Biochemist: This site on the Halobacterial output domain-containing protein, from Halobacteria, mixes greasy strand residues with charged side chains and backbone groups that need hydrogen-bond partners. How can an antibody Fv satisfy them all?

The target sequence is MGDELFCGRYVWSSTTPTVAIVNAIAGIENVDPTDLPVTLNTALYDHIDPEALDTLVTTSNDPKLSFAIDEYRIEIDGNQLFIVPDSDW

The starting design is VH: QVQLQQSGPEVVKPGASVKMSCKASGYTFTNYWMHWVRQKPGQGLDWIGYIDPEDGETDYDEKFKGKATLTSDTSTSTAYMELSSLRSEDTAVYYCARLKRSDNYIVLSPYWGQGTLVTVSS VL: DIVMTQSPDSLAVSLGERVTMNCKSSQSVFDSDLEINLLAWYQQKPGQSPKLLIYWASRRLSGVPDRFSGSGSGTDFTLTISSVQAEDVAVYYCQQFDSGLTFGGGTKLEIK

Modelled complex:
Amino acid sequence: MGDELFCGRYVWSSTTPTVAIVNAIAGIENVDPTDLPVTLNTALYDHIDPEALDTLVTTSNDPKLSFAIDEYRIEIDGNQLFIVPDSDW
Amino acid sequence: QVQLQQSGPEVVKPGASVKMSCKASGYTFTNYWMHWVRQKPGQGLDWIGYIDPEDGETDYDEKFKGKATLTSDTSTSTAYMELSSLRSEDTAVYYCARLKRSDNYIVLSPYWGQGTLVTVSS
Amino acid sequence: DIVMTQSPDSLAVSLGERVTMNCKSSQSVFDSDLEINLLAWYQQKPGQSPKLLIYWASRRLSGVPDRFSGSGSGTDFTLTISSVQAEDVAVYYCQQFDSGLTFGGGTKLEIK
């Protein structure tokens, strides 16, 4: 589980990072996005404030950040979102 | 745990057809495309095509159109490939694989079945 | 269709040597919308299914030893094994997934 490799490109002013992450994880985990916010909020608040994330990414020219949610590593690099397995080789 | 369990080896005569299966478990079958790949003895990998189990949409590499037919049964989480009018050059291992999903963004989720050996002999 | 050409067809090296193998596509596999190269490298040992090593040209799959690395962009790609181990004996395939799915012809790695 957590072995999916996701890449998407976004216009952050049109789709916030939080919405993009929720939709991508919902697709990976095969749940309705509206069901995800409860479980994702718990995991996300353990690592980053969603409003702070959205503000940081949408106001930055070339955002680059990485954090983990459960077994996934979330990476934002400019307009790209990556969701990959979180592993310590 | 994701598993793709393929049906057992087949030995058939030229002109016959075979239908092999790929049973998926450990994930929601309709959420991922199922791809099929041929590997002739001692040779590389040839993509055959895919099926989207959600709506039954298929696409095939040109050289397999008319040779391969892909279907699925969502009630059993099983994908099928039928090969028709078999000839000796169709002797190969045939893999099912969960490789790529979606055109609007990219999801890779590479799981391969163990392969089904089809031997076409006189 | 995109033709994938690998070179060399085979390599024989000593344990611990650095190995480089190449993959060339007949047209760019760079996705300008996603800004990634839609190229993967697989390892296949005798009697086994192919196993993914490298995705999006340069990212290692979880669990793949760090002696494996991928590089390149557009049409020219390289798989490198920094210090070959006995268990690396296999055939290595590149695969594009930009337009359809096509594989290279493979590079067979042997220990001499």
């Amino acid at each position: 589980m957590g072995d999916e490799l996701f890449c998407g490109r976004y216009v952050w002013s049109s789709t916030t990072p939080t919405v993009a992450i929720v939709n991508a994880i919902a697709g990976i985990e095969n749940v309705d996005p509206t069901d995800l916010p409860v479980t994702l909020n718990t995991a996300l608040y353990d690592h980053i404030d969603p409003e702070a994330l959205d503000t940081l990414v949408t106001t930055s020219n070339d955002p680059k950040l990485s954090f983990a949610i459960d077994e996934y590593r979330i990476e934002i690099d400019g307009n790209q979102l990556f969701i990959v397995p979180d592993s310590d080789w | 745990q994701v598993q793709l369990q393929q049906s057992g080896p087949e030995v058939v005569k030229p002109g016959a057809s075979v239908k092999m299966s790929c049973k998926a478990s450990g994930y929601t079958f309709t959420n991922y495309w199922m791809h099929w790949v041929r590997q002739k003895p001692g040779q590389g990998l040839d993509w055959i095509g895919y099926i989207d189990p959600e709506d039954g949409e298929t696409d095939y590499d040109e050289k397999f159109k008319g040779k391969a037919t892909l279907t699925s049964d969502t009630s059993t989480s099983t994908a099928y490939m039928e090969l028709s009018s078999l000839r000796s050059e169709d002797t190969a291992v045939y893999y099912c694989a969960r490789l790529k999903r979606s055109d609007n963004y990219i999801v890779l989720s590479p799981y391969w079945g163990q392969g089904t050996l089809v031997t076409v002999s006189s | 269709d995109i033709v994938m050409t690998q070179s060399p067809d085979s390599l024989a090296v000593s344990l611990g040597e650095r190995v480089t193998m190449n993959c060339k596509s007949s047209q760019s596999v760079f996705d300008s919308d996603l800004e990634i190269n839609l190229l993967a490298w697989y390892q296949q040992k005798p009697g086994q299914s192919p196993k993914l090593l490298i995705y999006w040209a340069s990212r290692r799959l979880s669990g793949v030893p760090d002696r494996f690395s991928g590089s390149g962009s557009g049409t020219d790609f390289t798989l490198t094994i920094s210090s070959v181990q006995a268990e690396d004996v296999a055939v290595y395939y590149c695969q594009q997934f930009d337009s359809g799915l096509t594989f290279g012809g493979g590079t067979k790695l042997e220990i001499k």

Structural biologist: The structures are computed, and every effect on binding comes from calculation rather than experiment. Numbering runs sequentially along each chain, without an antibody scheme. Initially, heavy I106 and L108 in CDR-H3 pair backbones with target C7 and L5, while light W56 covers target L5, F6, C7 and F82. Heavy R98, light E35 and light R59 form salt bridges with target E4, R9 and E75, respectively.

Biochemist: The first step is Y to W's smaller, nonaromatic counterpart L at heavy position 32, in CDR-H1. The tyrosine lies against target E4 and hydrogen-bonds to it. Is Y to L deleterious to binding?

Structural biologist: No, it is predicted to be advantageous, and this becomes the best design so far, the basis for what follows. Leucine loses the hydrogen bond and only grazes E4, so the contacts don't explain the gain.

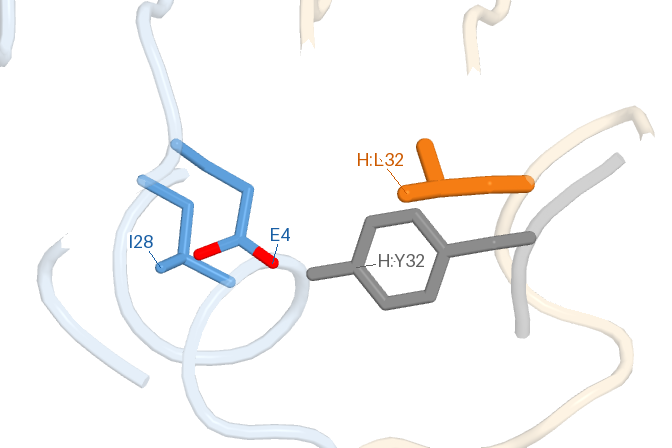
Y to L at heavy position 32, with the old side chain gray, the new one orange, and target E4 and I28 blue. Dashes in these pictures mark polar contacts in a single prediction; a bond that most other predictions lack is treated as absent in the text.

Biochemist: Rate D to S at light position 33 with L to R at light position 34, in CDR-L1. The aspartate brushes target R9; the leucine rests on target G8 and has a backbone hydrogen bond to Q80.

Structural biologist: Very harmful, most likely, so both are dropped. Serine's backbone bonds to target R9 and arginine reaches C7, but heavy N104 loses its backbone pairing with R9, and heavy R101 replaces R98 at target E4. That wider rearrangement may be the cost.

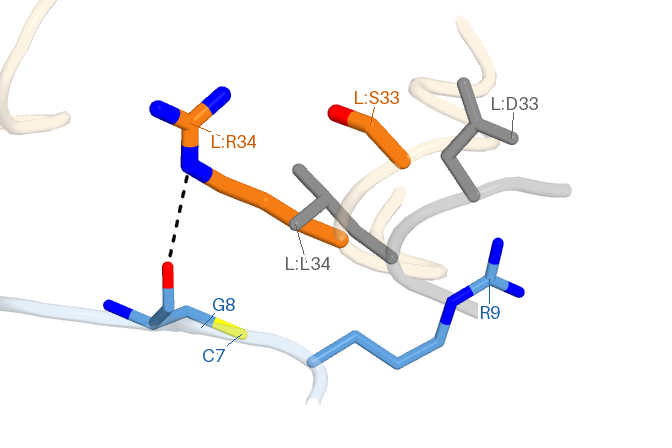
D to S at light position 33 and L to R at light position 34, with target C7, G8 and R9.

Biochemist: Heavy V107 touches target E4, and light W56 spans the hydrophobic patch. Does V to L at heavy position 107 with W to V at light position 56 improve affinity?

Structural biologist: No, predicted affinity is poorer, and neither stays. Leucine meets target F6, while valine keeps only F82 of the tryptophan's partners. Losing the broad ring is a plausible cause, though the substitutions aren't separated.

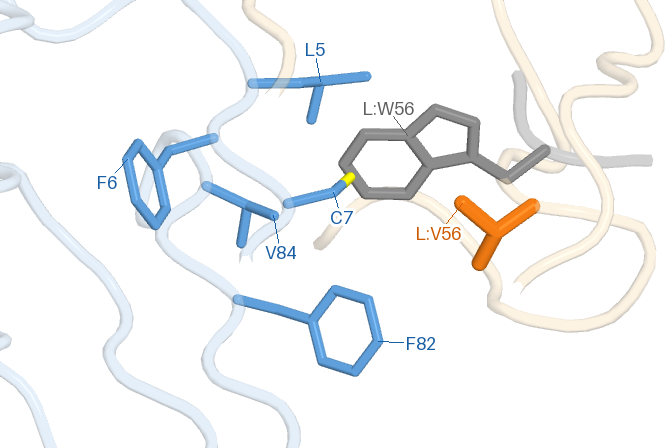
W to V at light position 56, with target L5, F6, C7, F82 and V84.

Biochemist: Is Y to N at heavy position 105 with L to I at light position 34 deleterious? The old residues sit against target F6 and G8, respectively.

Structural biologist: Yes, severely so in the prediction, and the pair is discarded. No reliable bound arrangement emerges, so there are no new contacts to explain it.

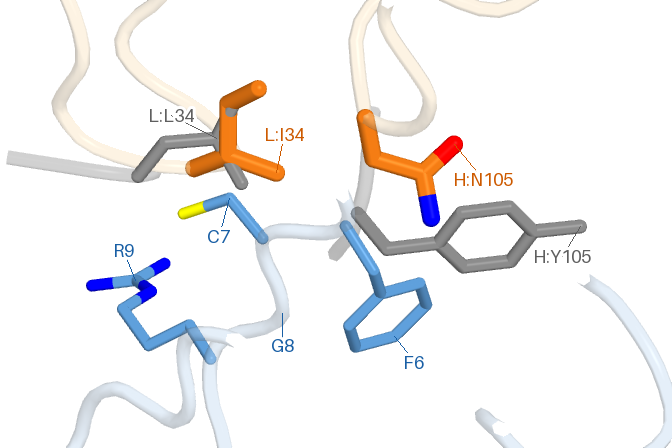
Y to N at heavy position 105 and L to I at light position 34, with target F6, C7, G8 and R9.

Biochemist: Rate N to R at heavy position 31, where asparagine currently hydrogen-bonds to the backbone of target G27.

Structural biologist: Neutral, most likely, so asparagine stays. Arginine keeps that bond and adds a salt bridge to target E4, but heavy T28 leaves target N30. Gain and loss may cancel.

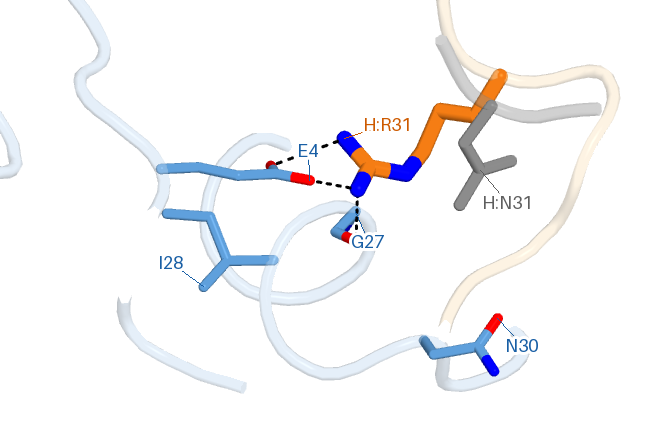
N to R at heavy position 31, with target E4, G27, I28 and N30.

Biochemist: Does V to D at heavy position 107, replacing the valine against target E4, give better affinity than the best design so far?

Structural biologist: No, far poorer predicted affinity, and it is set aside. The complex can't be modelled with confidence. A carboxylate would probably repel E4 and be costly to bury.

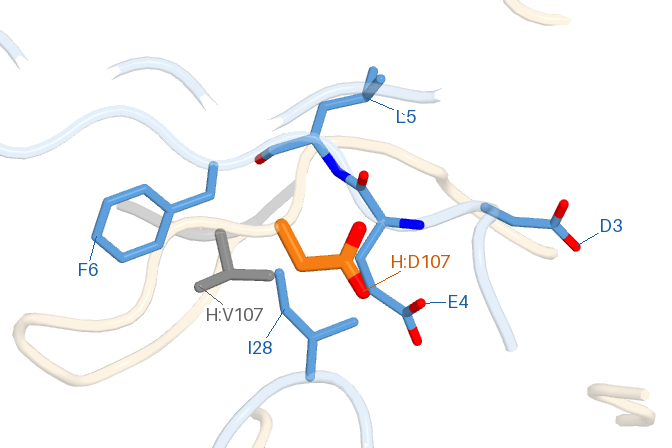
V to D at heavy position 107, laid onto the earlier pose, with target D3, E4, L5, F6 and I28.

Biochemist: Take L to P at heavy position 108 with I to L at light position 36. The leucine touches target L5 and pairs with its backbone; the isoleucine contacts target C7 and F82. Is this deleterious?

Structural biologist: Yes, the computed loss is large, and neither is kept. The binder's placement becomes uncertain. Proline lacks an amide hydrogen and could disrupt strand pairing, but this step doesn't isolate it.

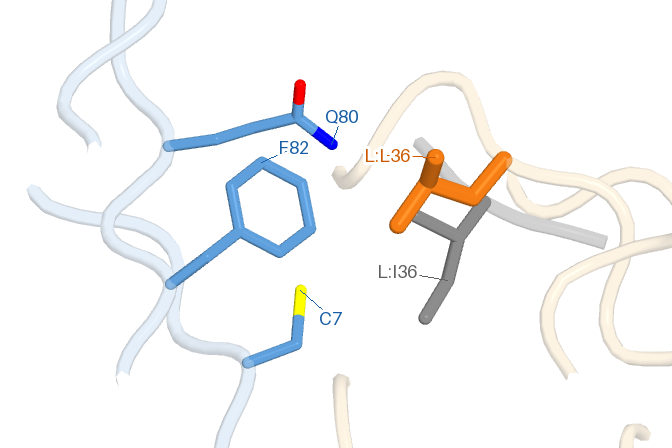
I to L at light position 36, laid onto the earlier pose, with target C7, Q80 and F82.

Biochemist: How do you rate E to D at light position 35? Glutamate lies along target R9, forming a salt bridge, and has a backbone hydrogen bond to Q80.

Structural biologist: Most likely neutral, so glutamate remains. Aspartate keeps the Q80 bond but loses R9, and light L34 slips off target G8. That suggests the salt bridge contributes little net energy.

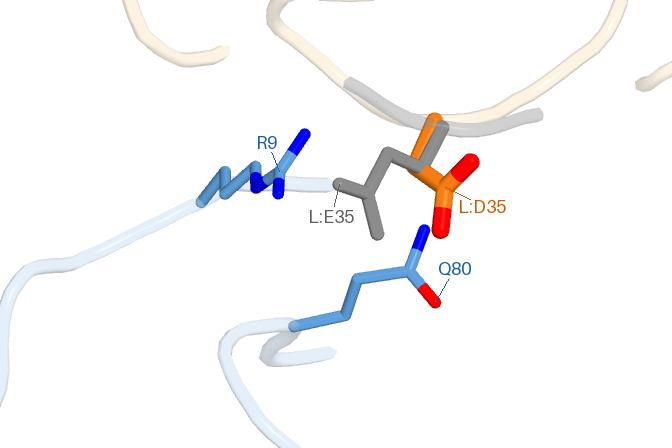
E to D at light position 35, with target R9 and Q80.

Biochemist: Does L to E at light position 34, alone, improve affinity? That is the leucine contacting target G8 and Q80.

Structural biologist: No, modelled affinity is much poorer, so leucine stays. No dependable complex is predicted. Perhaps a charge here loses water without finding a partner.

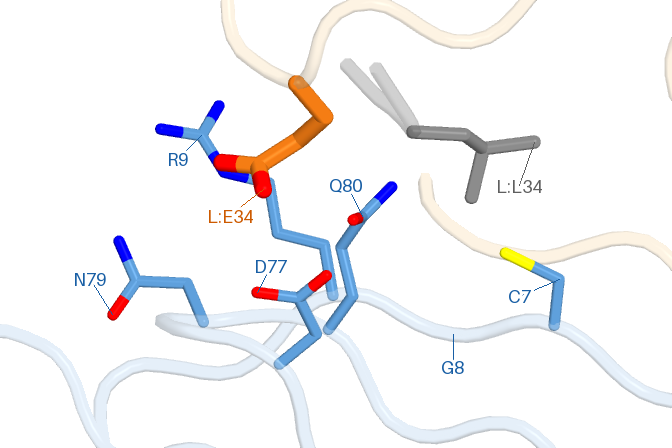
L to E at light position 34, laid onto the earlier pose, with target residues including G8, R9, D77 and Q80.

Biochemist: Is L to F at light position 34 with R to A at light position 59 deleterious? Leucine contacts target G8 and Q80; arginine pairs with target E75 and leans on F82.

Structural biologist: Yes, strongly deleterious by prediction, and both are rejected. Phenylalanine keeps the Q80 bond but shifts to target C7, while alanine makes no lasting contact. Added bulk, the missing arginine or both could be responsible.

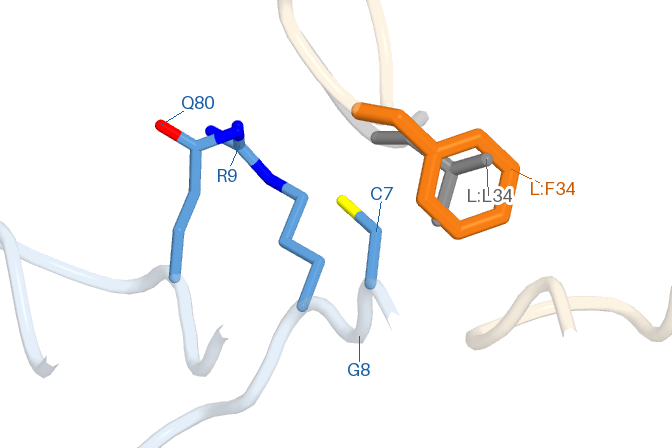
L to F at light position 34, with target C7, G8, R9 and Q80.

Biochemist: Rate Y to F at heavy position 105, whose ring rests on target F6.

Structural biologist: Neutral, most likely, and tyrosine is retained. Phenylalanine also rests on F6, suggesting the hydroxyl is dispensable.

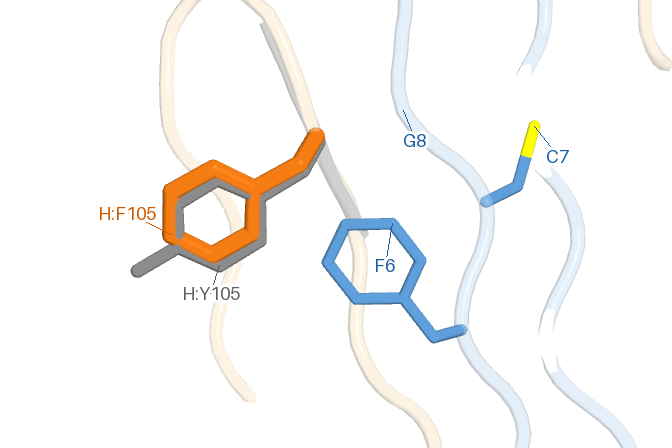
Y to F at heavy position 105, with target F6, C7 and G8.

Biochemist: Does D to P at light position 33 with Y to F at light position 55 raise affinity? Aspartate skims target R9, and the framework tyrosine touches target L5 and V84.

Structural biologist: No, predicted affinity is about equal, so neither carries forward. Proline makes a backbone hydrogen bond to R9, and phenylalanine keeps both hydrophobic contacts. Neither the carboxylate nor the hydroxyl appears essential.

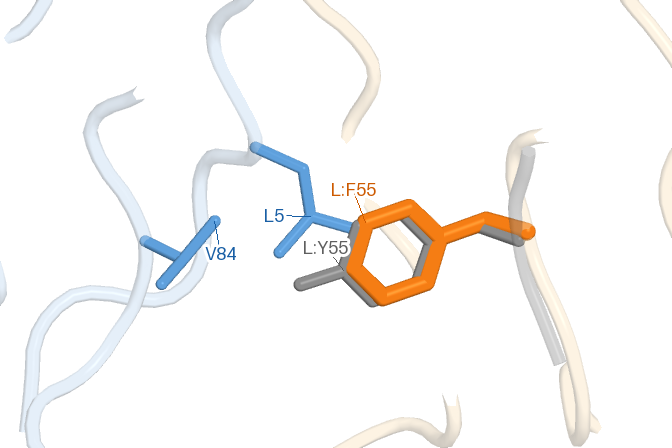
Y to F at light position 55, with target L5 and V84.

Biochemist: Is L to K at light position 34, the leucine beside target G8 and Q80, deleterious?

Structural biologist: Yes, it is predicted to be very damaging and isn't adopted. No trustworthy binding geometry emerges. Since both charges fare badly alone, I infer that the position prefers a nonpolar side chain.

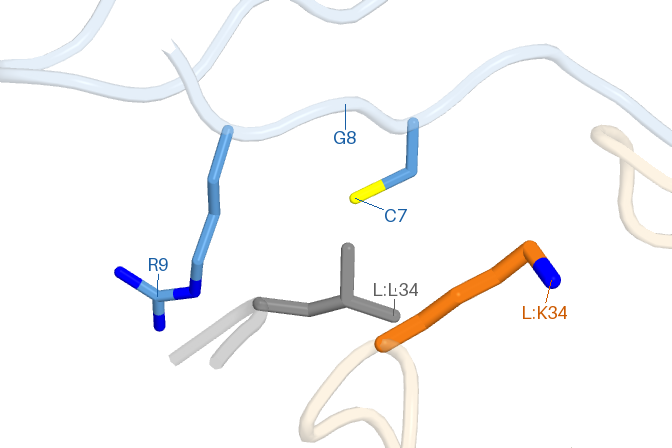
L to K at light position 34, with target C7, G8 and R9.

Biochemist: Rate T to Q at heavy position 28 with W to F at light position 56. Threonine touches target N30; tryptophan covers target L5, F6, C7 and F82.

Structural biologist: Most likely very harmful, so both revert. Glutamine finds no stable partner, phenylalanine reaches only C7 and F82, and heavy R98 loses its salt bridge to target E4. Shrinking the tryptophan again accompanies a loss, suggesting its breadth matters, though again it changes alongside another residue.

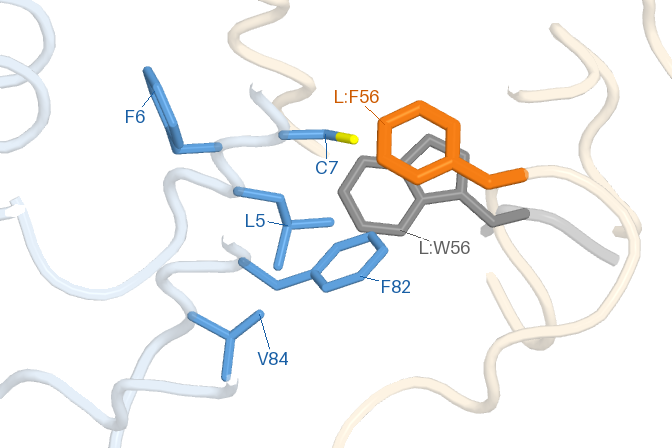
W to F at light position 56, with target L5, F6, C7, F82 and V84.

Biochemist: Does V to I at heavy position 107 with I to L at light position 36 give better affinity? Valine touches target E4; the light isoleucine touches target C7 and F82.

Structural biologist: Yes, better predicted affinity, making this the best design so far. Heavy I107 reaches target F6 and I28 as well as E4. Light L36 keeps the same partners, although light L34 loses target G8 and light S32 loses a backbone bond to target R9. Fuller hydrophobic packing may explain the gain, but the credit belongs to the pair.

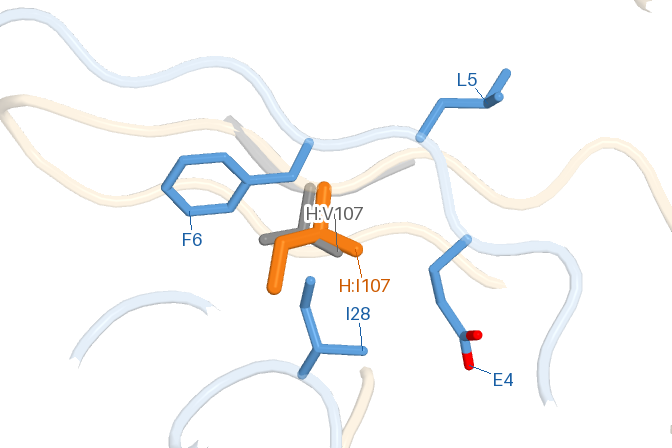
V to I at heavy position 107, with target E4, L5, F6 and I28.

Biochemist: Is N to D at heavy position 104 deleterious? Asparagine hydrogen-bonds to the backbone of target R9 through both its backbone and its side chain.

Structural biologist: Yes, the predicted penalty is large, so asparagine stays. Aspartate loses both bonds and merely brushes target C7 and G8, and CDR-H1 contacts also go. The likely reason is that a carboxylate cannot donate a hydrogen bond as the amide does.

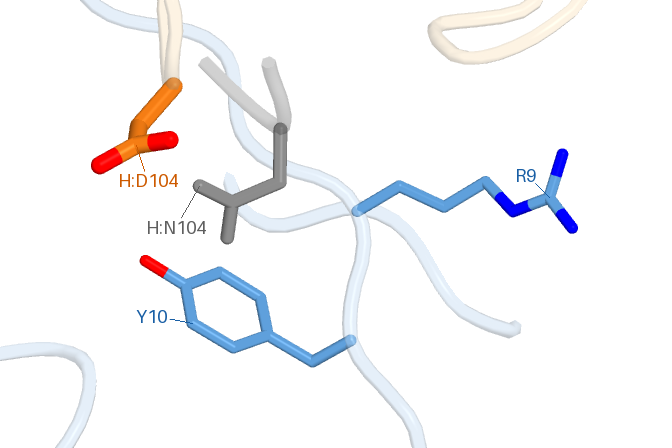
N to D at heavy position 104, with target R9 and Y10.

Biochemist: Which design is best overall?

Structural biologist: The one combining Y to L at heavy position 32, V to I at heavy position 107 and I to L at light position 36. It is predicted to bind far better than the start, with moderate confidence in the interface.

Its sequence is VH: QVQLQQSGPEVVKPGASVKMSCKASGYTFTNLWMHWVRQKPGQGLDWIGYIDPEDGETDYDEKFKGKATLTSDTSTSTAYMELSSLRSEDTAVYYCARLKRSDNYIILSPYWGQGTLVTVSS VL: DIVMTQSPDSLAVSLGERVTMNCKSSQSVFDSDLELNLLAWYQQKPGQSPKLLIYWASRRLSGVPDRFSGSGSGTDFTLTISSVQAEDVAVYYCQQFDSGLTFGGGTKLEIK

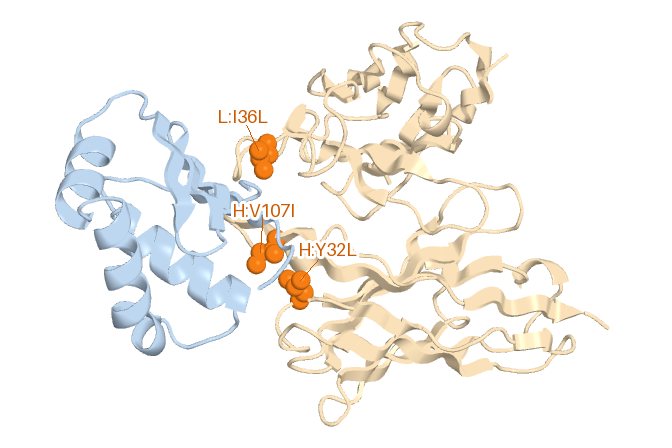
The whole final complex, with the target pale blue, the binder pale orange and side chains differing from the start as orange spheres.

Biochemist: What does this target want from a binder?

Structural biologist: The predictions favor a CDR-H3 whose backbone at heavy 104, 106 and 108 pairs with target R9, C7 and L5. They favor an amide at heavy 104, an aromatic ring at heavy 105, leucine at heavy 32 and light 34, and isoleucine at heavy 107 together with leucine at light 36. Tryptophan at light 56, over the hydrophobic patch, and arginine at light 59 look worth keeping, though that evidence comes from paired substitutions.

They disfavor charge at light 34, aspartate at heavy 104 or 107, and probably proline at heavy 108. Adding a salt bridge at heavy 31 or removing one at light 35 changes little, so backbone pairing and close nonpolar fit appear to matter most.